# Shaping a minibinder for a bacterial four helix bundle protein

The target, a bacterial four helix bundle protein or one domain of it: MTITKIKNFTDLEAWQEAHKLVLLVYQVTKKYPREERFSLVDQTRRCTISISSNIAEGFSRHGIKEKIQFYYVAKGSLTELQNQLLVAKDIGYIKPSTFEQITAQSITVHKLINGLIRSLNTRYKLPNTK

The starting minibinder, 66 residues long: QPFDLASVDLSGFDPEALARALREYRAQGGSVDEFAEYVLSRPMAEEDLDDVYIILGKFRAEDDDV

Folding the sequences together gives this model.
């Protein structure tokens, strides 16, 4: 497998997997009751889009500290999504198998965001050894 | 870990070479975190940083137990 230079936010695996998560959420929330259109559907879609958009913005920021801040916002939005999915499962809007599928994708995104943050933190906060 | 990080060839920050070196280090029992700390502590040009932290972040994600 060939790894190429990172030129755009669409080259980030974290963004690519977050984008897949957005598509899954839109697919699943189409099946929610109509009464939720401006409630749980709206809230869930907004926080999910916030994940990929903050990853994209973090990539395009120049400073390490600023990048970390945007990636932390993406992580917070991911946690909000996980809460909304638990609610949807427990009130019966999504099947257990669908909940497991989306949750697995959200965990993949969570790990990728954590990796970005940890590596930037390593660079920014490294001890005076080199 | 059992391997000396200084023995890993880090000349240049070519993305493919970096990933290959990390895979080899990890395959020999090396820690991704130790490799990342070593690489990220070295001087590098600003244009290399995006490639470096993103690649290292990917491997750290693979070891994460969220």
């Amino acid at each position: 497998m060939t790894i190429t230079k990172i030129k755009n936010f669409t080259d980030l695996e974290a963004w690519q997997e977050a984008h897949k998560l957005v598509l899954l959420v839109y697919q699943v929330t189409k099946k929610y009751p109509r009464e939720e259109r401006f409630s749980l559907v709206d809230q869930t879609r907004r926080c999910t889009i916030s994940i990929s958009s903050n990853i994209a913005e973090g990539f395009s920021r120049h400073g390490i500290k600023e990048k970390i801040q945007f990636y932390y916002v993406a992580k917070g939005s991911l946690t909000e999504l996980q809460n909304q999915l638990l609610v949807a499962k427990d009130i019966g809007y999504i099947k257990p198998s669908t909940f497991e599928q989306i949750t697995a994708q959200s965990i993949t995104v969570h790990k990728l965001i954590n990796g970005l943050i940890r590596s930037l933190n390593t660079r920014y906060k490294l001890p005076n050894t080199k | 870990q059992p391997f000396d990080l200084a023995s890993v060839d880090l000349s240049g920050f070519d993305p493919e070479a970096l990933a290959r070196a990390l895979r080899e280090y990890r395959a020999q029992g090396g820690s991704v975190d130790e490799f990342a700390e070593y690489v990220l502590s070295r001087p590098m040009a600003e244009e290399d940083l995006d490639d470096v932290y993103i690649i290292l972040g990917k491997f750290r994600a693979e070891d994460d137990d969220v």

The binder's third helix lies across a partly hydrophobic surface that includes target I6, L12, F59, L112 and L116. Around it are the target's N-terminal loop and basic residues such as K5, K111, R118 and R123. Binder helix 1 reaches that loop, while helix 2 meets the target near T122.

All structures and effects described here come from modelling, and none has been checked by experiment. Each design is compared with the baseline, the best sequence up to that point.

## Design 1: G57->Y + D64->Q

Binder G57, in helix 3, makes a backbone hydrogen bond to target S119. D64, in the binder's tail, hydrogen bonds to target K111 and N114. What happens when both side chains grow?

Prediction: Modelled binding falls sharply, and the baseline stays. No reliable bound arrangement emerges, so the new contacts are unknown. Tyrosine may be too bulky where glycine lets the helices approach, but either substitution could be responsible.

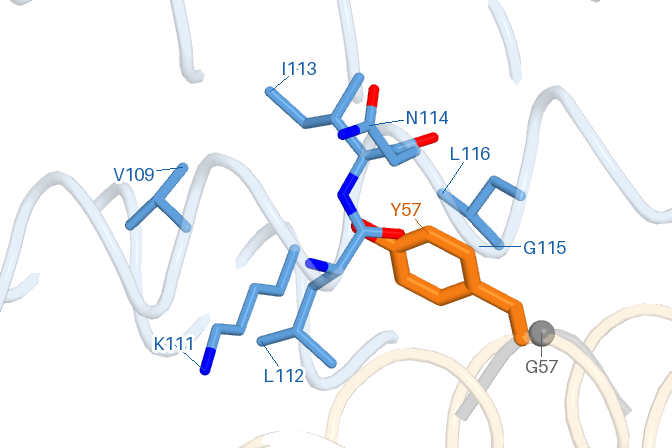
G57->Y laid onto the earlier pose near target L112, G115 and L116, with the old side chain gray, the new one orange and target residues blue. Throughout, dashed lines are the polar contacts of just the one model drawn; only those that persist from model to model count as bonds in the text.

## Design 2: Y38->T + D64->P

Binder Y38, in helix 2, has no lasting target contact, whereas D64 holds target K111 and N114. How do threonine and proline fare here?

Prediction: Predicted binding is reduced, and the pair is dropped. The binder's placement is again uncertain. Proline may distort the tail, or threonine may unsettle helix 2.

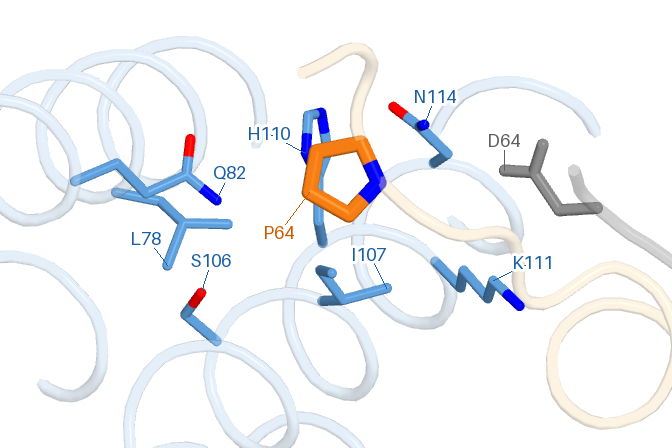
D64->P laid onto the earlier pose near target H110, K111 and N114.

## Design 3: Y38->H

What if binder Y38, with no regular partner on the target, changes alone to histidine?

Prediction: Predicted binding is essentially unchanged, and Y38 stays. Histidine finds no partner either, which probably explains why the exchange matters so little.

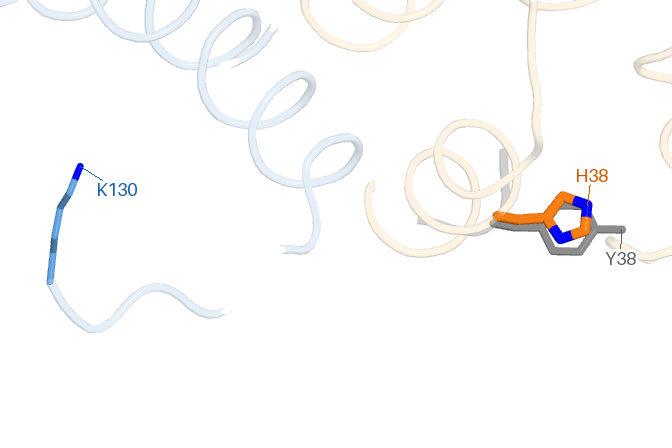
Y38->H with target K130.

## Design 4: R60->F

Binder R60, in helix 3, hydrogen bonds to target S119, T122 and the backbone of R118, and lies against R118's positive side chain. What does a phenyl ring do in its place?

Prediction: The substitution is predicted to boost binding greatly, giving a new baseline. F60 rests against target R118 and S119. Replacing charge repulsion with a broad packing surface plausibly outweighs the lost hydrogen bonds. Elsewhere, binder Y53 gains a backbone hydrogen bond to target S119, while E37, L40 and R42 give up some contacts.

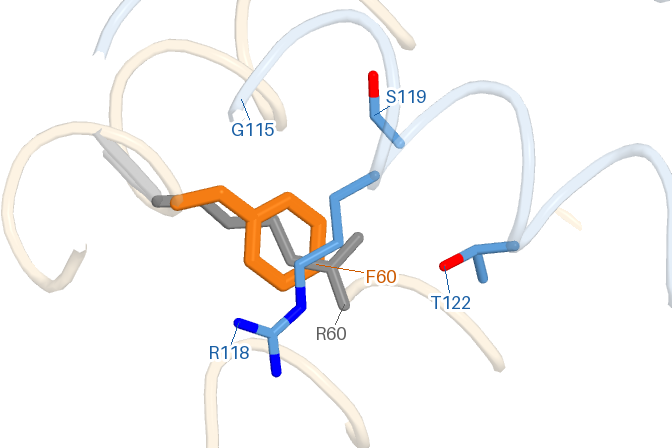
R60->F with target G115, R118, S119 and T122.

## Design 5: R42->Q + Y53->I

Binder R42, in a loop, only grazes target R123. Y53, in helix 3, lies against target K67, Y71, L116 and L120, and hydrogen bonds to Y71 and S119. What follows from shortening both?

Prediction: Predicted binding is improved, and both substitutions enter the baseline. I53 keeps the backbone bond to target S119 and meets L120 and R123, while Q42 has no lasting contact. Binder D50 loses its hold on target F59 and K67. A compact hydrophobe may fit better at 53, or removing a positive charge near target R123 may help; the two effects cannot be separated.

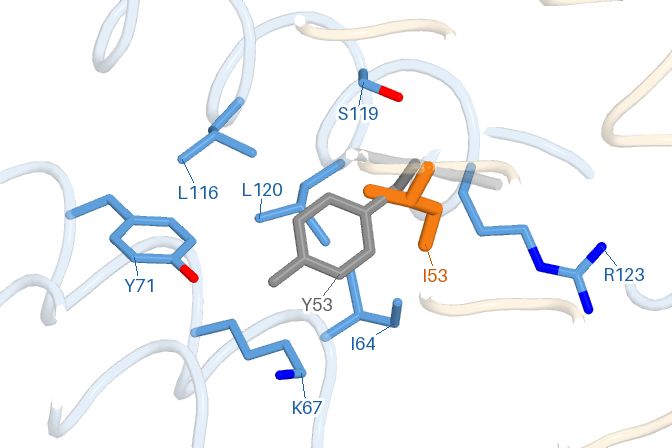
Y53->I with target K67, Y71, S119, L120 and R123.

## Design 6: A19->K + E37->D + L56->A

Binder A19, in helix 1, sits against target I3. E37, in helix 2, brushes target T122 and L126, and L56, in helix 3, brushes S119. How does a substitution in each helix play out?

Prediction: Together they are expected to diminish binding, so none is kept. D37 gains a salt bridge to target R118 and A56 remains marginal, but binder K19 and I55 both lose target I3. Poorer packing there may cost more than the bridge supplies, and trimming L56 could also loosen the binder's fold.

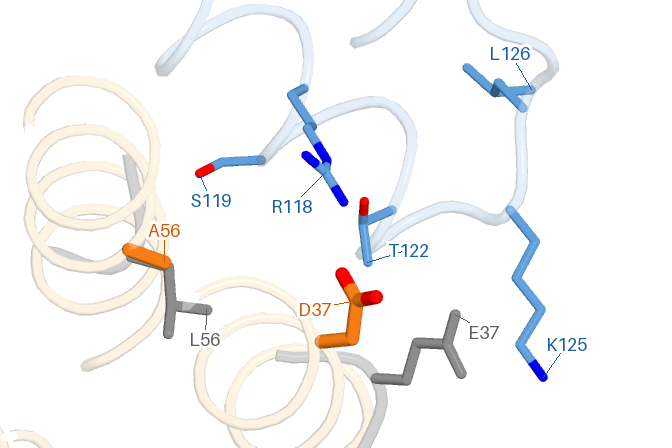
E37->D + L56->A with target R118, S119, T122 and L126.

## Design 7: F60->V

Binder F60 now covers target G115, R118 and S119. How does valine, also hydrophobic but smaller, compare?

Prediction: Computed binding is greatly reduced, so F60 remains. V60 reaches target G115 and R118 but misses S119, and binder D64 loses packing against target K111 and N114. Being uncharged is apparently not enough at 60: the ring's size and shape seem to matter.

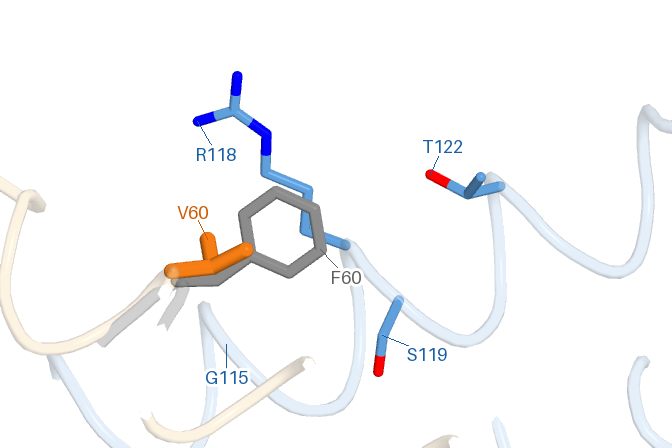
F60->V with target G115, R118, S119 and T122.

## Design 8: S41->T

Binder S41, in helix 2, just reaches target L126. What does an extra methyl group do?

Prediction: Modelled binding stays about level, and the baseline keeps serine. T41 settles against target L126 and binder I53 against target S119, but binder L49 leaves target R123. These small shifts may cancel.

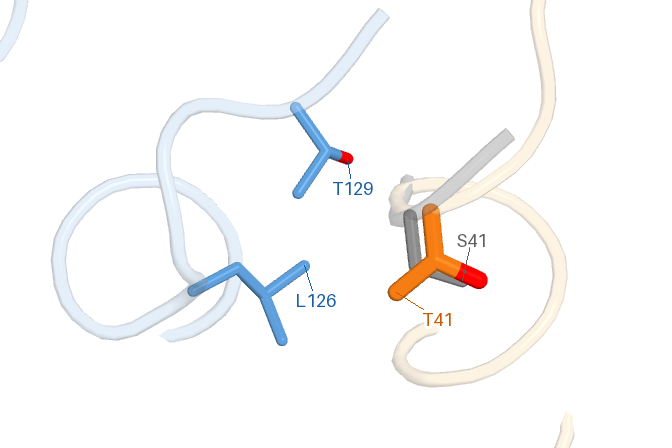
S41->T with target L126 and T129.

## Design 9: D48->L + L49->K + D64->N

In binder helix 3, D48 forms a salt bridge with target K5, and L49 leans on target R123. The tail's D64 engages target K111 and N114. What comes of removing two acids and adding a lysine?

Prediction: Binding is predicted to drop steeply, and the baseline stands. L48 loses the bridge, K49 puts a positive charge beside target R123, and N64 switches to a hydrogen bond with target R118. A more positive binder probably suits this basic surface poorly, though no single substitution can be blamed.

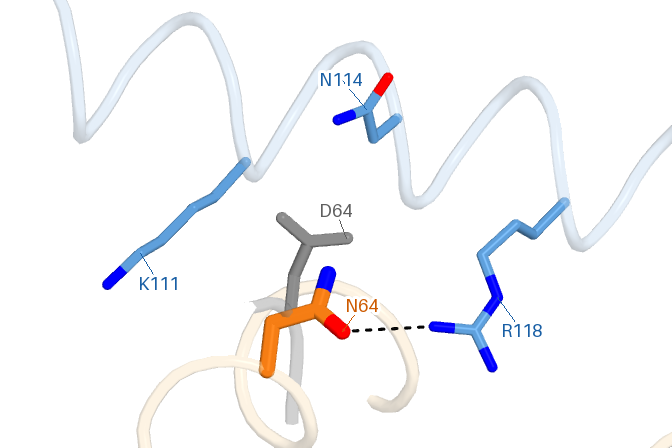
D64->N with target K111, N114 and R118.

## Design 10: D33->K + S41->T + D51->V

In binder helix 2, D33 pairs with target R118, and S41 skims target L126. D51, in helix 3, touches target K5 and hydrogen bonds to the I6 backbone. Where do lysine, threonine and valine take the design?

Prediction: Predicted binding is reduced, and all three are set aside. T41 meets target L126, but K33 and V51 disengage, and binder D48 loses its bridge to target K5. Since S41->T alone is neutral, losing one or both aspartates is the likelier cause.

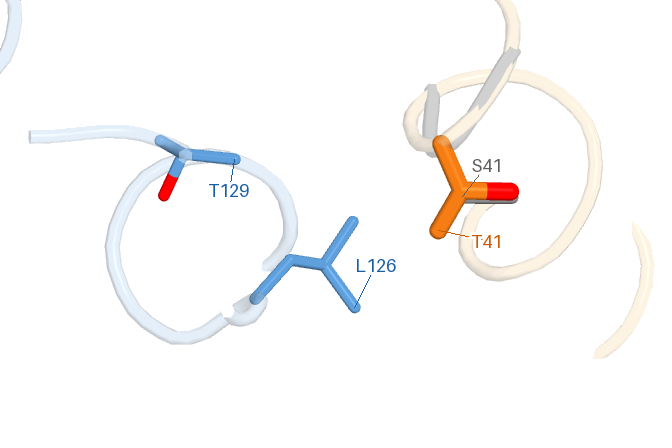
S41->T with target L126 and T129.

## Design 11: L40->Y + S41->T + D50->L

Binder L40, in helix 2, lies against target T122 and R123, with a backbone hydrogen bond to the latter. S41 lightly touches target L126, as D50, in helix 3, does target K67. What is the effect of more bulk at these positions?

Prediction: Expected binding is improved, and this becomes the baseline. Y40 spans target T122, R123 and L126 and hydrogen bonds to S119. L50 meets target F59, and binder D51 regains a salt bridge to target K5. T41 remains marginal, so the gain probably comes from tyrosine's ring and hydroxyl, leucine's hydrophobic contact, or both.

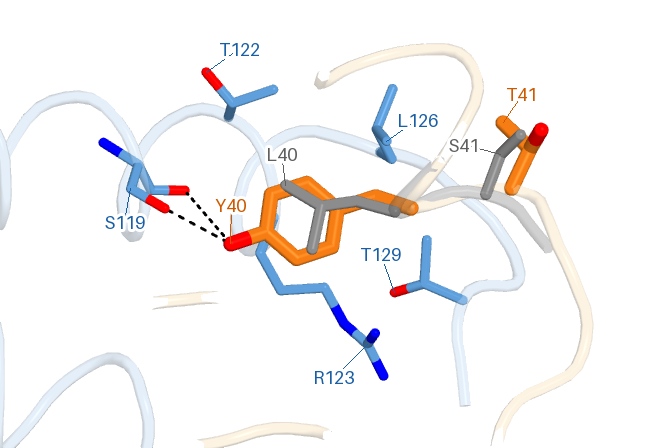
L40->Y + S41->T with target S119, T122, R123 and L126.

## Design 12: E16->A + D51->Q

Binder E16, in helix 1, contacts target T2 and I3 and hydrogen bonds to the I3 backbone. D51 bridges to target K5 and bonds to the I6 backbone. What happens without these two charges?

Prediction: Predicted binding is about unchanged, and neither substitution is adopted. A16 hardly reaches target I3. Q51 loses the salt bridge but lies against target K5 and I6 and preserves the backbone bond, which may compensate.

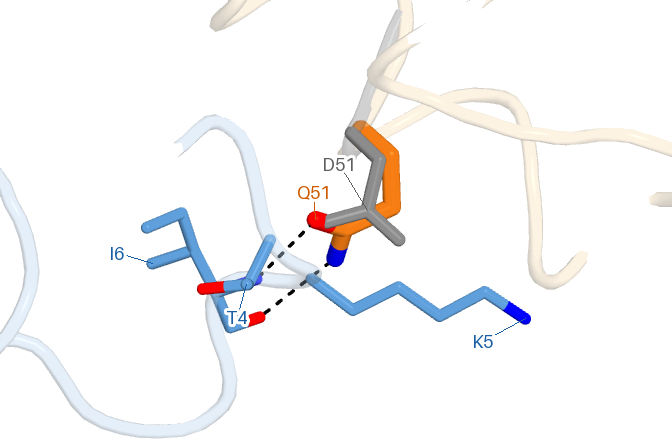
D51->Q with target T4, K5 and I6.

## Design 13: R23->E + D51->Q

Binder R23, in helix 1, grazes target M1, while D51 holds target K5 and I6. What if a charge reversal accompanies the glutamine?

Prediction: Computed binding hardly moves, and the baseline is retained. E23 stays peripheral, and Q51 keeps the bond to target I6. The bridges from binder D48 and K58 to target K5 and E13 disappear, as does binder E16's bond to target I3. The contacts do not explain why this costs so little.

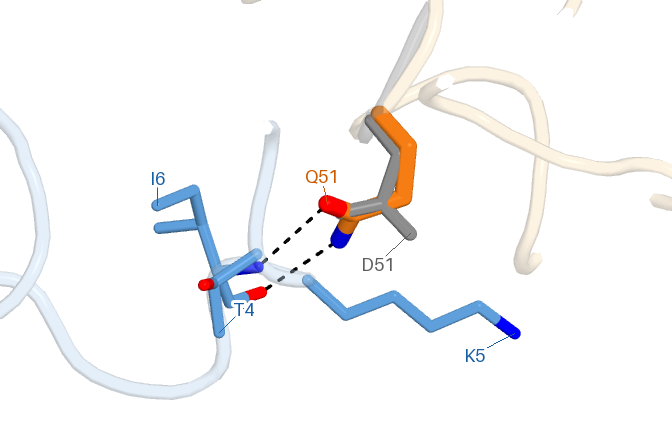
D51->Q beside target T4, K5 and I6.

## Design 14: D51->Q

What does glutamine do by itself in place of binder D51, the partner of target K5 and I6?

Prediction: No real change in binding is predicted, so D51 stays. Q51 again touches both residues and bonds to the target's I6 backbone. That bond, which valine lacks in design 10, may matter more than the charge.

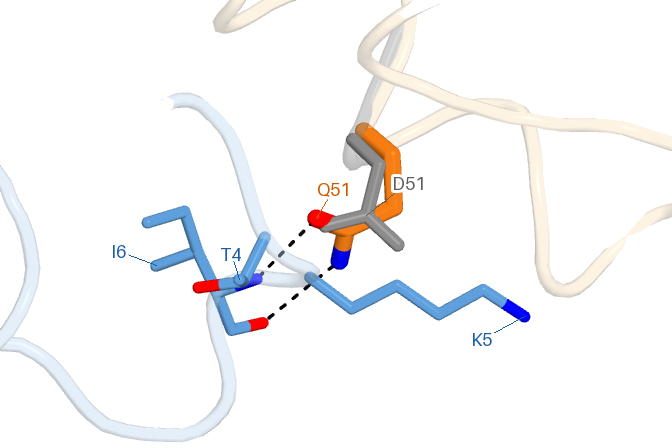
D51->Q near target T4, K5 and I6.

## Design 15: E16->A

And what of alanine alone at binder E16, which contacts target T2 and I3?

Prediction: Modelled binding is much the same, and E16 stays. A16 keeps only a faint touch on target I3, suggesting that glutamate's contacts at this edge contribute little.

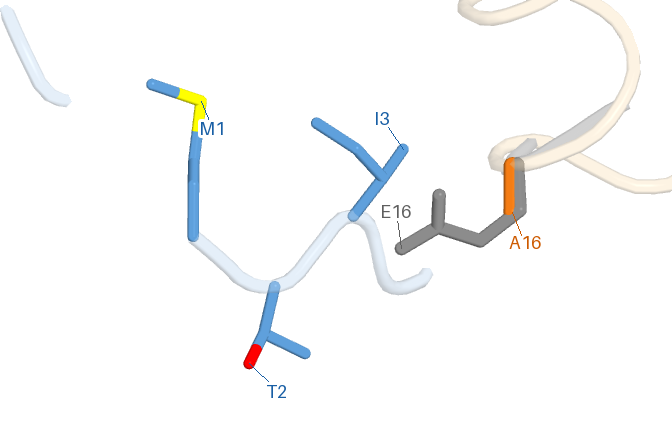
E16->A with target M1, T2 and I3.

## Design 16: E16->A + E24->R + D51->Q

Binder E16 and D51 engage the target's N-terminal loop, while E24, in helix 1, has no regular target partner. What results from replacing all three acids?

Prediction: Predicted binding is effectively unchanged, and the baseline holds. A16 and Q51 behave as before, R24 finds no partner, and binder I55 slips off target I3. Added positive charge seems tolerable where it does not meet the target.

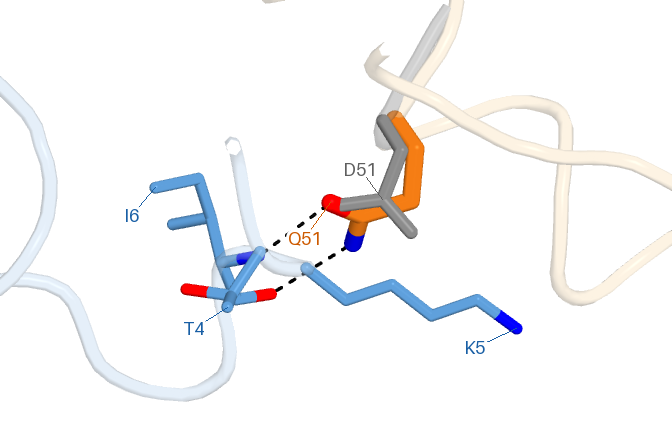
D51->Q alongside target T4, K5 and I6.

## What this target wants from a binder

Design 11 is the best overall, with predicted binding greatly improved over the start: QPFDLASVDLSGFDPEALARALREYRAQGGSVDEFAEYVYTQPMAEEDLLDVIIILGKFFAEDDDV

It carries L40->Y + S41->T + R42->Q + D50->L + Y53->I + R60->F.

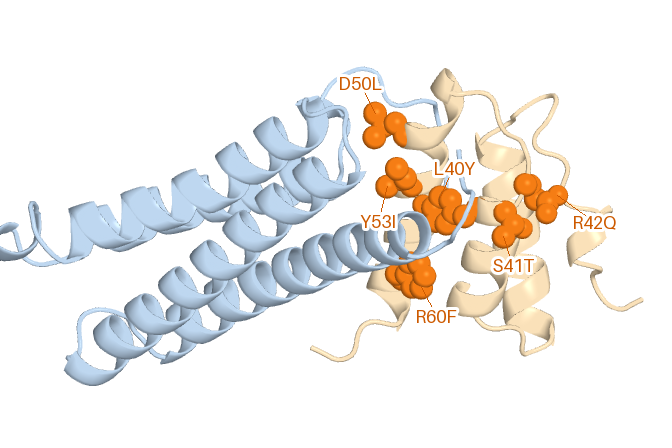
The final complex, with the target pale blue, the binder pale orange and side chains that differ from the start as orange spheres.

The predictions most clearly favor an aromatic ring at binder position 60, against target G115, R118 and S119. They also favor tyrosine at 40, leucine at 50 and isoleucine at 53, although each is only seen to help in combination. Binder I54, I55 and A61, never varied, extend the hydrophobic face over target I3, I6, L12 and L112.

Around that face, the favored designs keep binder D33, D48 and D64 opposite target R118, K5 and K111, respectively. Binder position 51 accepts aspartate or glutamine, both of which bond to the target's I6 backbone, and positions 16, 23, 24, 38 and 41 show some latitude.

The predictions argue against arginine or valine at binder position 60. Less directly, from combined substitutions, they discourage bulk at 57, valine at 51, replacing D64, and lysine facing target I3, R118 or R123.